# Editing a nanobody against a glyoxalase-like domain protein

The target is the glyoxalase-like domain protein from *Amycolatopsis*, and the binder is a nanobody. Residues are numbered sequentially along each chain as shown.

Target sequence: MSDGITMFVMETHNWGKTAKFLQRVGFSLDFETDHNSGQLSNGDGAPVFVVEVPENQEPRTAVVVAVPDESVDAELDVVTQFEDTHYGTREMTVRDPDGRIWTLRAPK

Starting binder sequence: EVQLVESGGGLVQAGESLRLSCAASGSISSAKLLGWYRQPPGKQREGVAAILIGGMIVYAESVKGRFAISKANAKNTVYLQMNSLRPEDTAVYYCKVLRGGRDYWGQGTQVTVSS

Predicted starting complex, target first:
């Protein structure tokens, strides 16, 4: 059971260009770090957190789904089991039938 | 409508600590962002720390390890613990809440760190 989509995490090779693109599309810059990442949002919709990744890493966009606890369906195709992130969250990654990566975020 | 009041600023010597508080007139539990920004003398306002949706915490690299953001939902208050302060941390510190698609800002509190 899930509590819905809470945000998207968008990887990029160029923070500045991606942030400008989102602003042209209608997002506002909510918070910018000093190391090429930040949150953008548009009204009451789910925010997007944009983060720069190394050139040798294919940038991905992950849907982040809030789940009520770490007890998830055993049939999920798990990429990474629940772990603490450097952002202070508990997250798991899973793969959908088309190979897309989804992030499941549980309360700490 | 949310009103924000920062407090806890002041004059301190390098190496000392300060704790900033931001009291909100309404609930902060549903905010998409609870943040601290600062404006150093003669510079643009810059992000310092934020609690994002889902409890995700981010920091400016320049303050990571020295500053800690936290909140108390029951008190509608956001905090910034600032340790090992440096003269470069001198700025007006502002609290920001993003709720209901709207930004709410406090009036700011001055932090001055002398060497």

Every structure here is a computed model, and every verdict on binding is a prediction drawn from a score of the modelled interface, not a laboratory measurement.

## L52D

The first variant replaces Leu52, in the binder's CDR2, with aspartate. It is predicted to associate with the target much less readily than the starting design, which remains the working design. Leu52 rests against Gln39 and Phe49 of the target. With Asp52, the model finds no dependable placement, so the new contacts cannot be read. A likely reason for the drop is that a small, charged side chain is a poor replacement for leucine's greasy surface beside an aromatic ring.

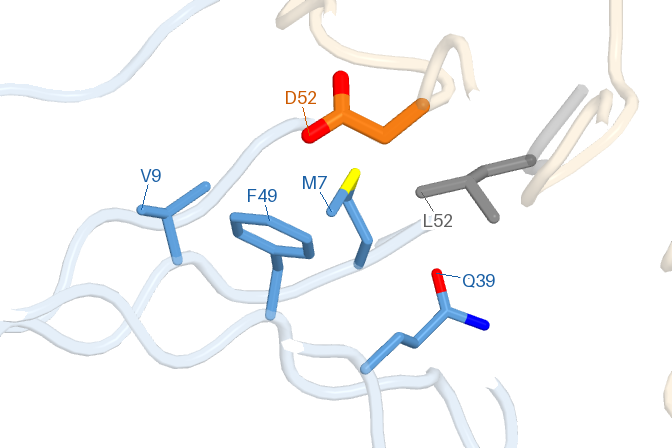
Close-up of L52D with target residues Met7, Val9, Gln39 and Phe49; the old side chain is gray, the new one orange and the target's residues blue. Only one of the repeated predictions is pictured each time, with dashes for its possible hydrogen bonds; the text goes by what most predictions agree on, which may be fewer bonds.

## G101N

This variant changes Gly101, in the binder's CDR3, to asparagine. The edit is predicted to leave the binder's hold on the target about as it was, and the working design stays unchanged. Gly101 only grazes target residues Gly43 and Asp44, whereas the side chain of Asn101 hydrogen-bonds to the backbone of Gly43. Meanwhile, the binder's Lys32 gains a hydrogen bond to Ser41 and gives up one to the backbone of Gly45. The polar gain and the polar loss may roughly cancel.

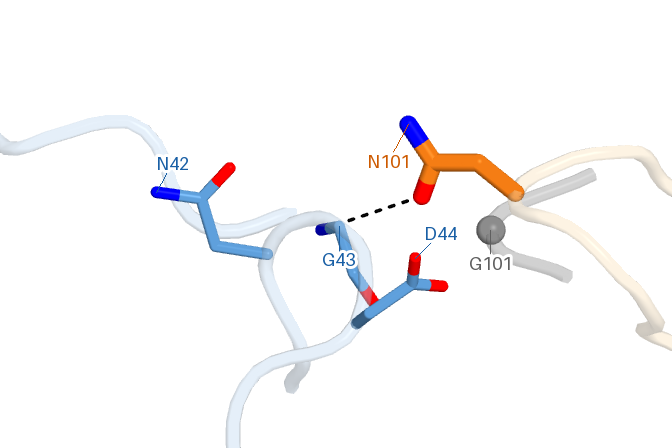
Close-up of G101N with target residues Asn42, Gly43 and Asp44.

## K96Y

Here Lys96, in CDR3, becomes tyrosine. Scoring K96Y suggests far poorer binding to the target, so Lys96 is kept. In the working design, the lysine side chain hydrogen-bonds to the backbone of the target's Asp30. Tyr96 has no reliable modelled position, so its own contacts are unknown. Tyrosine is bulky and aromatic and lacks lysine's positive charge, which probably makes it a poor stand-in beside an acidic residue.

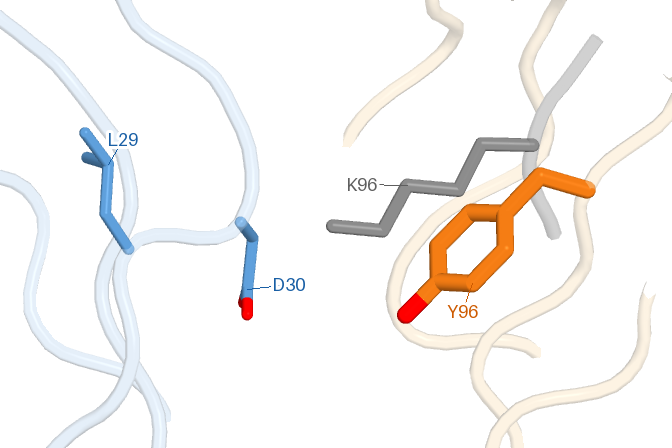
Close-up of K96Y with target residues Leu29 and Asp30.

## G54S/G55S/G100T

Three glycines change together: Gly54 and Gly55 in CDR2 become serines, and Gly100 in CDR3 becomes threonine. The variant is predicted to associate with the target less readily than the working design, which is retained. Yet the modelled contacts grow. Ser54 hydrogen-bonds to Thr6 and lies against Arg105, where Gly54 only brushes Thr89 and Arg105. Thr100 settles against Asp44, which Gly100 merely grazes. Ser55 keeps the same light touch on Tyr87, Gly88 and Thr89 as the glycine before it. These contacts do not explain the decline, and the trial cannot say which edit is responsible.

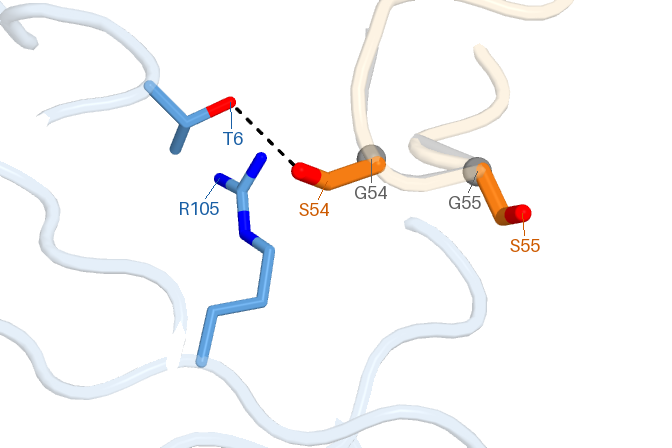
Close-up of G54S and G55S with target residues Thr6 and Arg105.

## G100K

Now Gly100 alone changes, to lysine. The edit is predicted to leave the hold on the target about as it was, and the working design does not change. Both Gly100 and Lys100 make only slight contact with the target's Asp44. Opposite charges could attract here, but no salt bridge appears in the model, which fits the flat result.

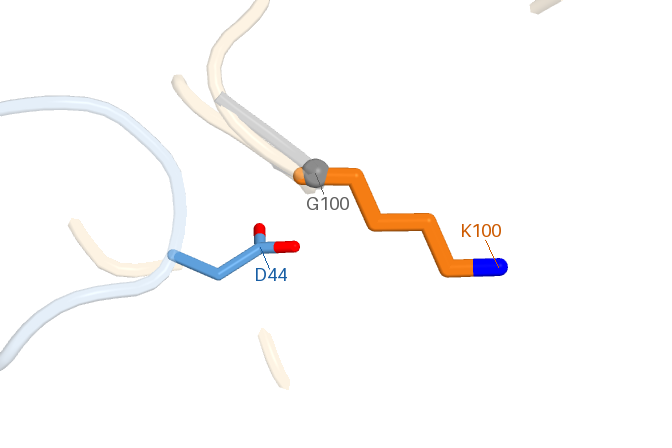
Close-up of G100K with target residue Asp44.

## A50G

Ala50, in CDR2, loses its methyl group and becomes glycine. Scoring A50G suggests poorer binding to the target, and alanine stays in the working design. Ala50 sits against the target's Phe31, while Gly50 barely reaches it. The model also places the binder's Glu61 close to Asp34, two negative charges near each other. The lost apolar contact with an aromatic residue is a plausible cause, small as the change is.

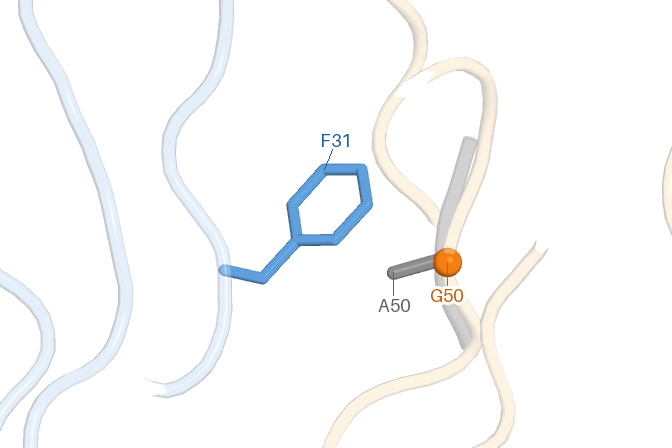
Close-up of A50G with target residue Phe31.

## K32R/L33F/Y59I

This variant joins two CDR1 edits, K32R and L33F, to a CDR2 edit, Y59I. It is predicted to associate with the target much less readily than the working design, which carries on as before. Lys32 makes a backbone hydrogen bond to Gln39, uses its side chain to bond the backbones of Gly43 and Gly45, and lies against Asp44. Leu33 covers Asp30 and Phe31, while Tyr59 only skims Thr33 and His35. None of the replacements has a trustworthy modelled position. Arginine keeps the positive charge and phenylalanine stays apolar, but both are larger, so crowding is possible; the trial does not separate the three effects.

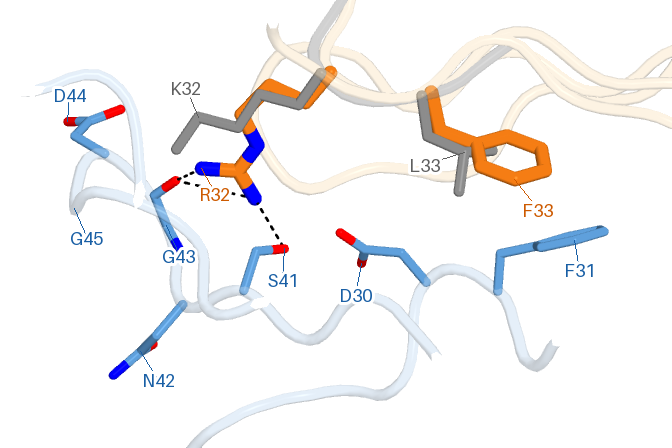
Close-up of K32R and L33F with target residues Asp30, Phe31, Ser41, Asn42, Gly43, Asp44 and Gly45.

## L33R/A50V/M56A

Leu33 in CDR1 becomes arginine, while in CDR2 Ala50 becomes valine and Met56 becomes alanine. Together the edits are predicted to make the binder's hold on the target much looser, and none is adopted. Leu33 covers Asp30 and Phe31, Ala50 touches Phe31, and Met56 spans Met7, Phe49 and Tyr87. The model gives no dependable placement for the new side chains. The set puts a charge where leucine was and shortens methionine, both of which could weaken apolar contact, but the blame cannot be divided.

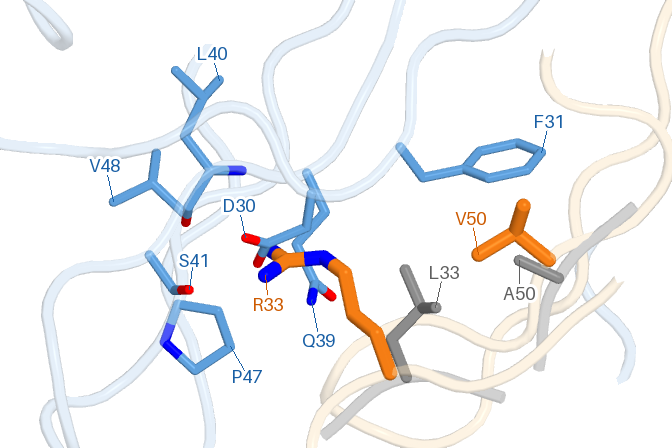
Close-up of L33R and A50V, with the variant laid onto the earlier design's pose, and target residues Asp30, Phe31, Gln39, Leu40, Ser41, Pro47 and Val48.

## Y59M

Tyr59, in CDR2, is changed by itself to methionine. Scoring Y59M suggests better binding to the target, so Met59 enters the working design. Tyr59 skims Thr33 and His35; Met59 skims only His35. The modelled contacts therefore do not account for the gain. The safest reading is that an aromatic, polar-tipped side chain is not needed at this position.

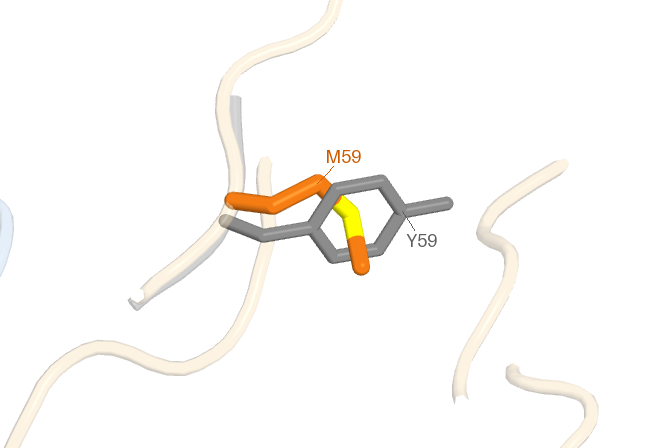
Close-up of Y59M; no target residue is close enough to be drawn.

## L52E/G55N/M56W

Three CDR2 positions change at once, giving Glu52, Asn55 and Trp56. The variant is predicted to associate with the target much less readily than the working design, which keeps Leu52, Gly55 and Met56. Leu52 rests against Gln39 and Phe49, Gly55 grazes Tyr87, Gly88 and Thr89, and Met56 reaches Met7, Phe49, Tyr87 and now Arg105. The replacements cannot be placed with confidence. Glutamate brings a negative charge to the same apolar spot as the earlier L52D, a probable handicap, though the other two edits may contribute.

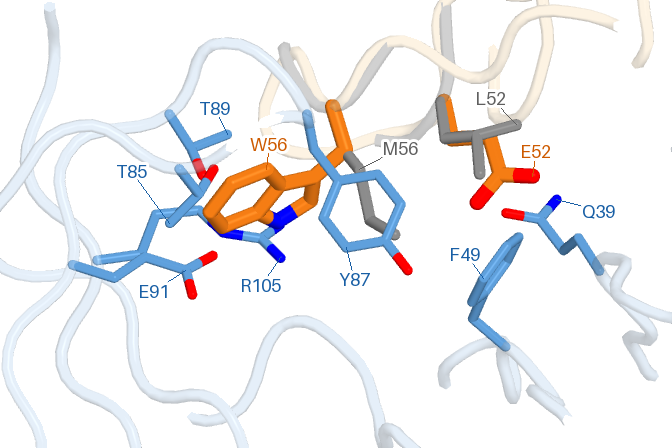
Close-up of M56W and L52E, with the variant laid onto the earlier design's pose, and target residues Gln39, Phe49, Thr85, Tyr87, Thr89, Glu91 and Arg105.

## I53V/G54R/G101D

This variant combines I53V and G54R in CDR2 with G101D in CDR3. The edits are predicted to leave the binder's hold on the target looser, and the working design stands. Val53 still lies against Met7 and Pro47 but loses the backbone hydrogen bond to Arg105 that Ile53 makes. Arg54 forms a salt bridge with the target's Asp3 and touches Thr6 and Ala66. Asp101 has no lasting contact. Elsewhere, Lys32 trades its bond to the backbone of Gly45 for one to Ser41, and Leu52 also reaches Met7. The new salt bridge evidently does not make up for the costs of the set, whichever edit brings them.

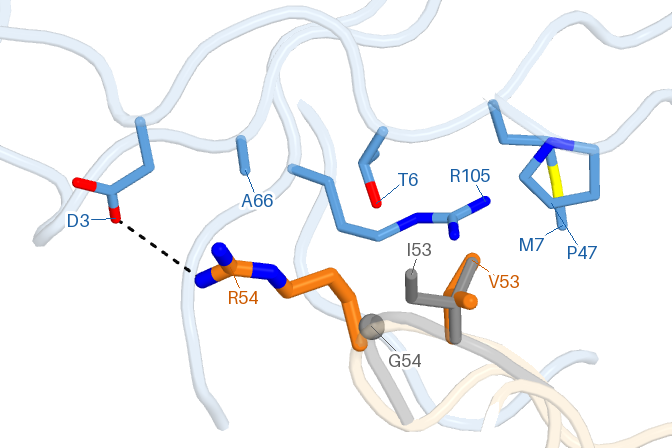
Close-up of I53V and G54R with target residues Asp3, Thr6, Met7, Pro47, Ala66 and Arg105.

## M56I/I57W/V58W

Three neighbours in CDR2 change: Met56 to isoleucine, and Ile57 and Val58 to tryptophan. Scoring M56I/I57W/V58W suggests far poorer binding to the target, and all three original residues stay. Met56 touches Met7, Phe49, Tyr87 and Arg105. Ile57 pairs backbone to backbone with Tyr87, and Val58 lies against Phe31, Phe49 and Tyr87. The model cannot place the new residues reliably. Two large tryptophans may simply be too bulky for this closely engaged stretch, but the edits are not tested apart.

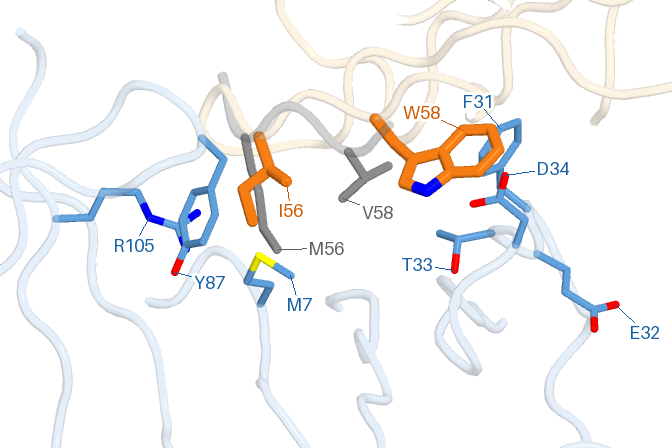
Close-up of M56I and V58W with target residues Met7, Phe31, Glu32, Thr33, Asp34, Tyr87 and Arg105.

## G55K

Gly55, in CDR2, becomes lysine, with no other change. The variant is predicted to associate with the target much less readily than the working design, so glycine remains. Lys55 makes the same faint contact with Tyr87, Gly88 and Thr89 as Gly55 does, so the contacts do not show why the drop is so large. Lysine's size and charge may be costly here, since they bring no new partner.

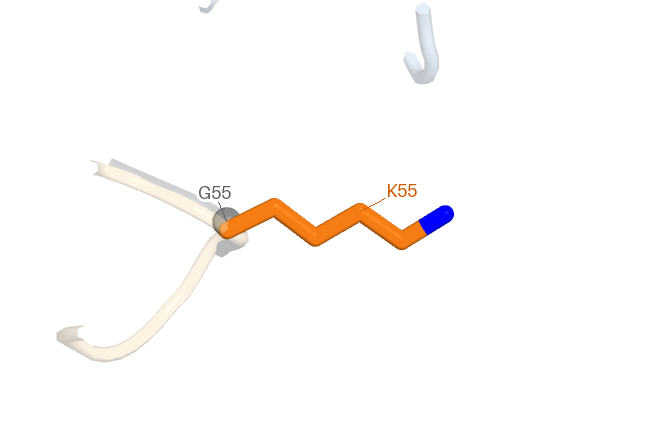
Close-up of G55K; no target residue is close enough to be drawn.

## G54R/G55Y/G101D

Arg54 and Asp101 return, this time with G55Y alongside them in CDR2. The combination is predicted to loosen the binder's hold on the target, and the working design is unchanged. Arg54 again bridges to Asp3 and touches Thr6 and Ala66. Asp101 now hydrogen-bonds to the backbone of Gly43 and lies against it. Tyr55 only grazes the residues that Gly55 does. Against these gains, Ile53 loses its contact with Pro47, and Lys32 swaps Gly45's backbone for Ser41. The lost apolar contact may matter, but the responsible edit cannot be singled out.

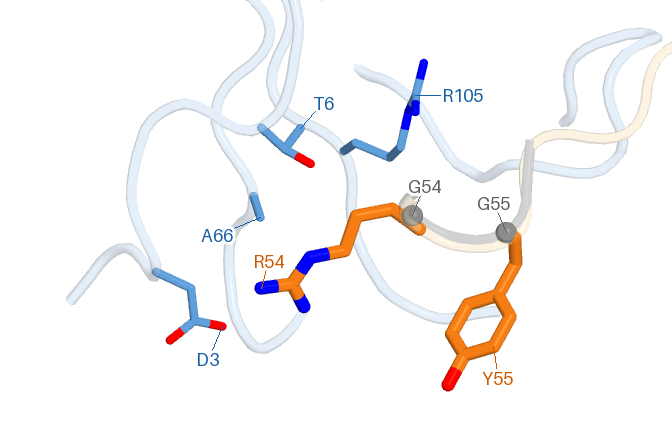
Close-up of G54R and G55Y with target residues Asp3, Thr6, Ala66 and Arg105.

## L52I/I57V/L98A

Three apolar residues become other apolar residues: L52I and I57V in CDR2, and L98A in CDR3. Scoring the variant suggests far poorer binding to the target, and none of the edits is kept. Ile52 still meets Gln39 and Phe49, and Val57 still pairs with the backbone of Tyr87. Ala98, however, loses the contact that Leu98 makes with Asp30. The binder's Ser62 also loses a hydrogen bond to Asp34, and its Asp103 comes near the like-charged Asp30, while Val58 gains contact with Thr33. Alanine's smaller size plausibly explains the loss at 98, but not necessarily the whole decline.

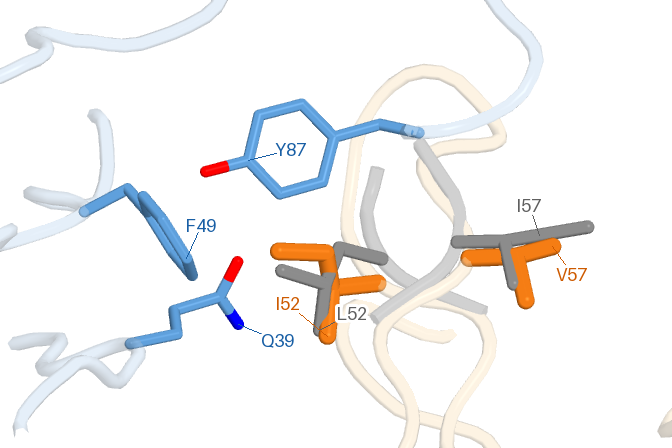
Close-up of L52I and I57V with target residues Gln39, Phe49 and Tyr87.

## I53P

Ile53, in CDR2, becomes proline. The variant is predicted to associate with the target more readily than the working design, and I53P joins Y59M in it. Pro53 keeps everything Ile53 has: contact with Met7 and Pro47, and a backbone hydrogen bond to Arg105. Lys32 gains a bond to the backbone of Asp44, while Leu33 loses its contact with Asp30. Proline is apolar too, which fits the retained contacts, but they do not explain why it should be better.

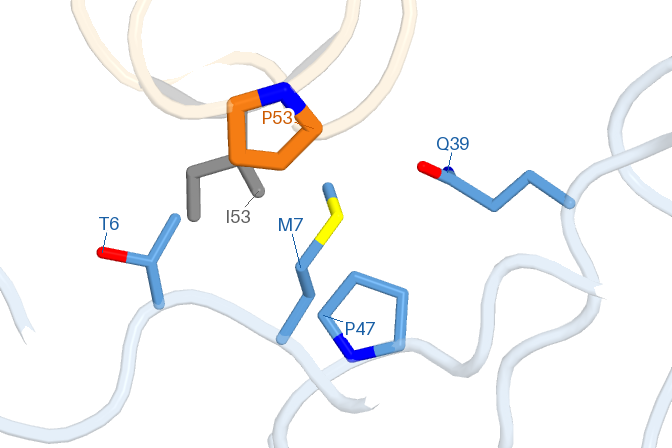
Close-up of I53P with target residues Thr6, Met7, Gln39 and Pro47.

## G54S/L98V/G101N

This variant pairs G54S in CDR2 with L98V and G101N in CDR3. The edits are predicted to make the binder's hold on the target tighter, and all three join the working design. Ser54 hydrogen-bonds to Thr6 and Arg105 and lies against Thr6, where Gly54 had only brushed the surface. Val98 keeps the contact with Asp30, and the side chain of Asn101 bonds to the backbone of Gly43. Lys32 exchanges its contacts with Asp44 and Gly45 for Ser41, and Leu33 regains Asp30. The added polar contacts may help, but the gain belongs to the set; G101N alone made little difference earlier.

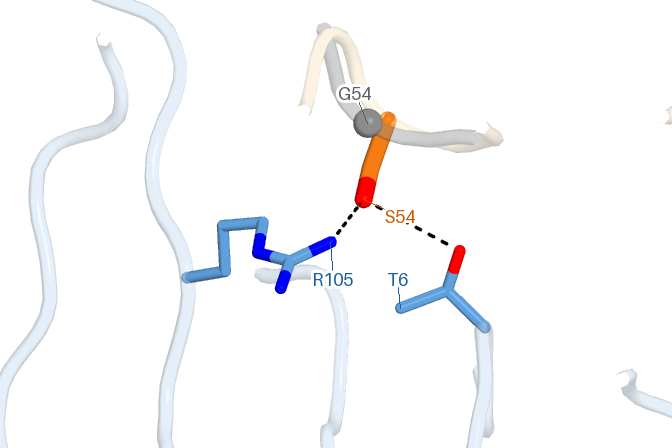
Close-up of G54S with target residues Thr6 and Arg105.

## P53T

Position 53 changes again, from proline to threonine. Scoring P53T suggests poorer binding to the target, so Pro53 stays. Thr53 still touches Pro47 but loses Met7, and its backbone hydrogen bond moves from Arg105 to Gln39. Tyr37 also loses its bond to the backbone of Asp30, and Ser54 its bond to Thr6. Threonine is more polar than proline, which probably suits the apolar Met7 less well.

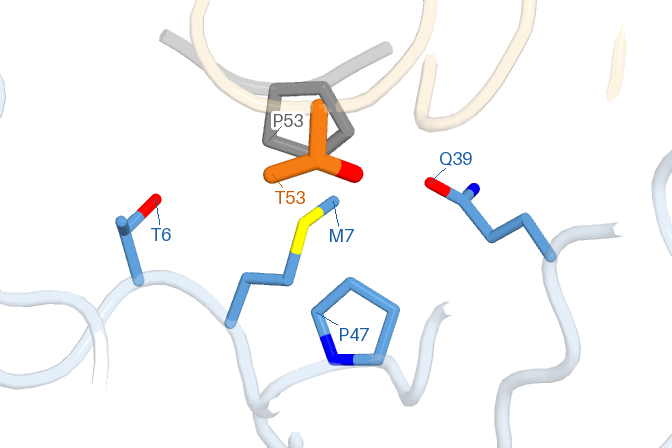
Close-up of P53T with target residues Thr6, Met7, Gln39 and Pro47.

## The final design

The best design overall is the working design carrying I53P, G54S, Y59M, L98V and G101N. It is predicted to bind far better than the starting nanobody.

Final binder sequence: EVQLVESGGGLVQAGESLRLSCAASGSISSAKLLGWYRQPPGKQREGVAAILPSGMIVMAESVKGRFAISKANAKNTVYLQMNSLRPEDTAVYYCKVVRGNRDYWGQGTQVTVSS

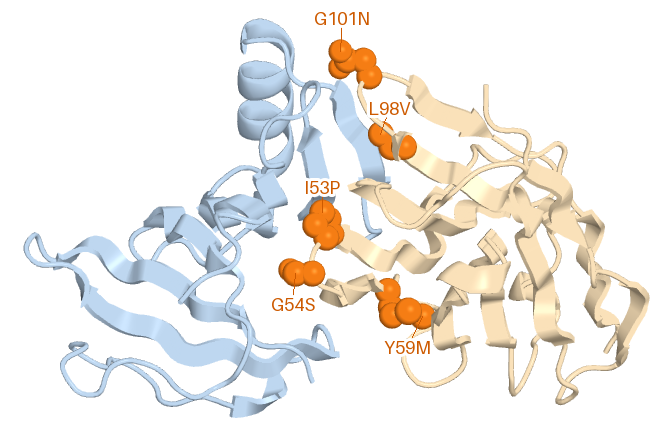
The whole final complex, with the target pale blue, the binder pale orange and the side chains that differ from the start shown as orange spheres.

## What this target wants from a binder

The predictions favor an apolar CDR2 face. Leu52 meets Gln39 and Phe49, and a negative charge there is best avoided: aspartate alone is strongly unfavorable, and glutamate appears in a set that fares as badly. Ala50 suits Phe31 better than glycine does. Met56 and Val58 cover Met7, Phe31, Phe49 and Tyr87, and every set that alters either one falls sharply, though neither is tested alone. At 53, proline is favored over both isoleucine and threonine.

Around this face, polar groups do more selective work. Lys96 should stay, given its bond to the backbone of Asp30 and the steep predicted cost of tyrosine. Lys32 bonds along the Gln39 to Gly43 stretch, and Leu33 covers Asp30 and Phe31; their replacements appear only in failing sets, so keeping them is a cautious choice. Position 98 appears to want an apolar side chain large enough to reach Asp30, as valine is and alanine is not.

The glycines need individual treatment. Gly55 is best left alone, as lysine there is strongly unfavorable. Serine at 54 appears in one weaker set and one stronger one, so its value seems to depend on its companions, while arginine there finds Asp3 but never in a better variant. Asn101 is tolerated, and Lys100 brings no clear benefit. Finally, Y59M is a reminder that a predicted gain can come without any new contact to explain it, and that a new hydrogen bond or salt bridge is no guarantee of one.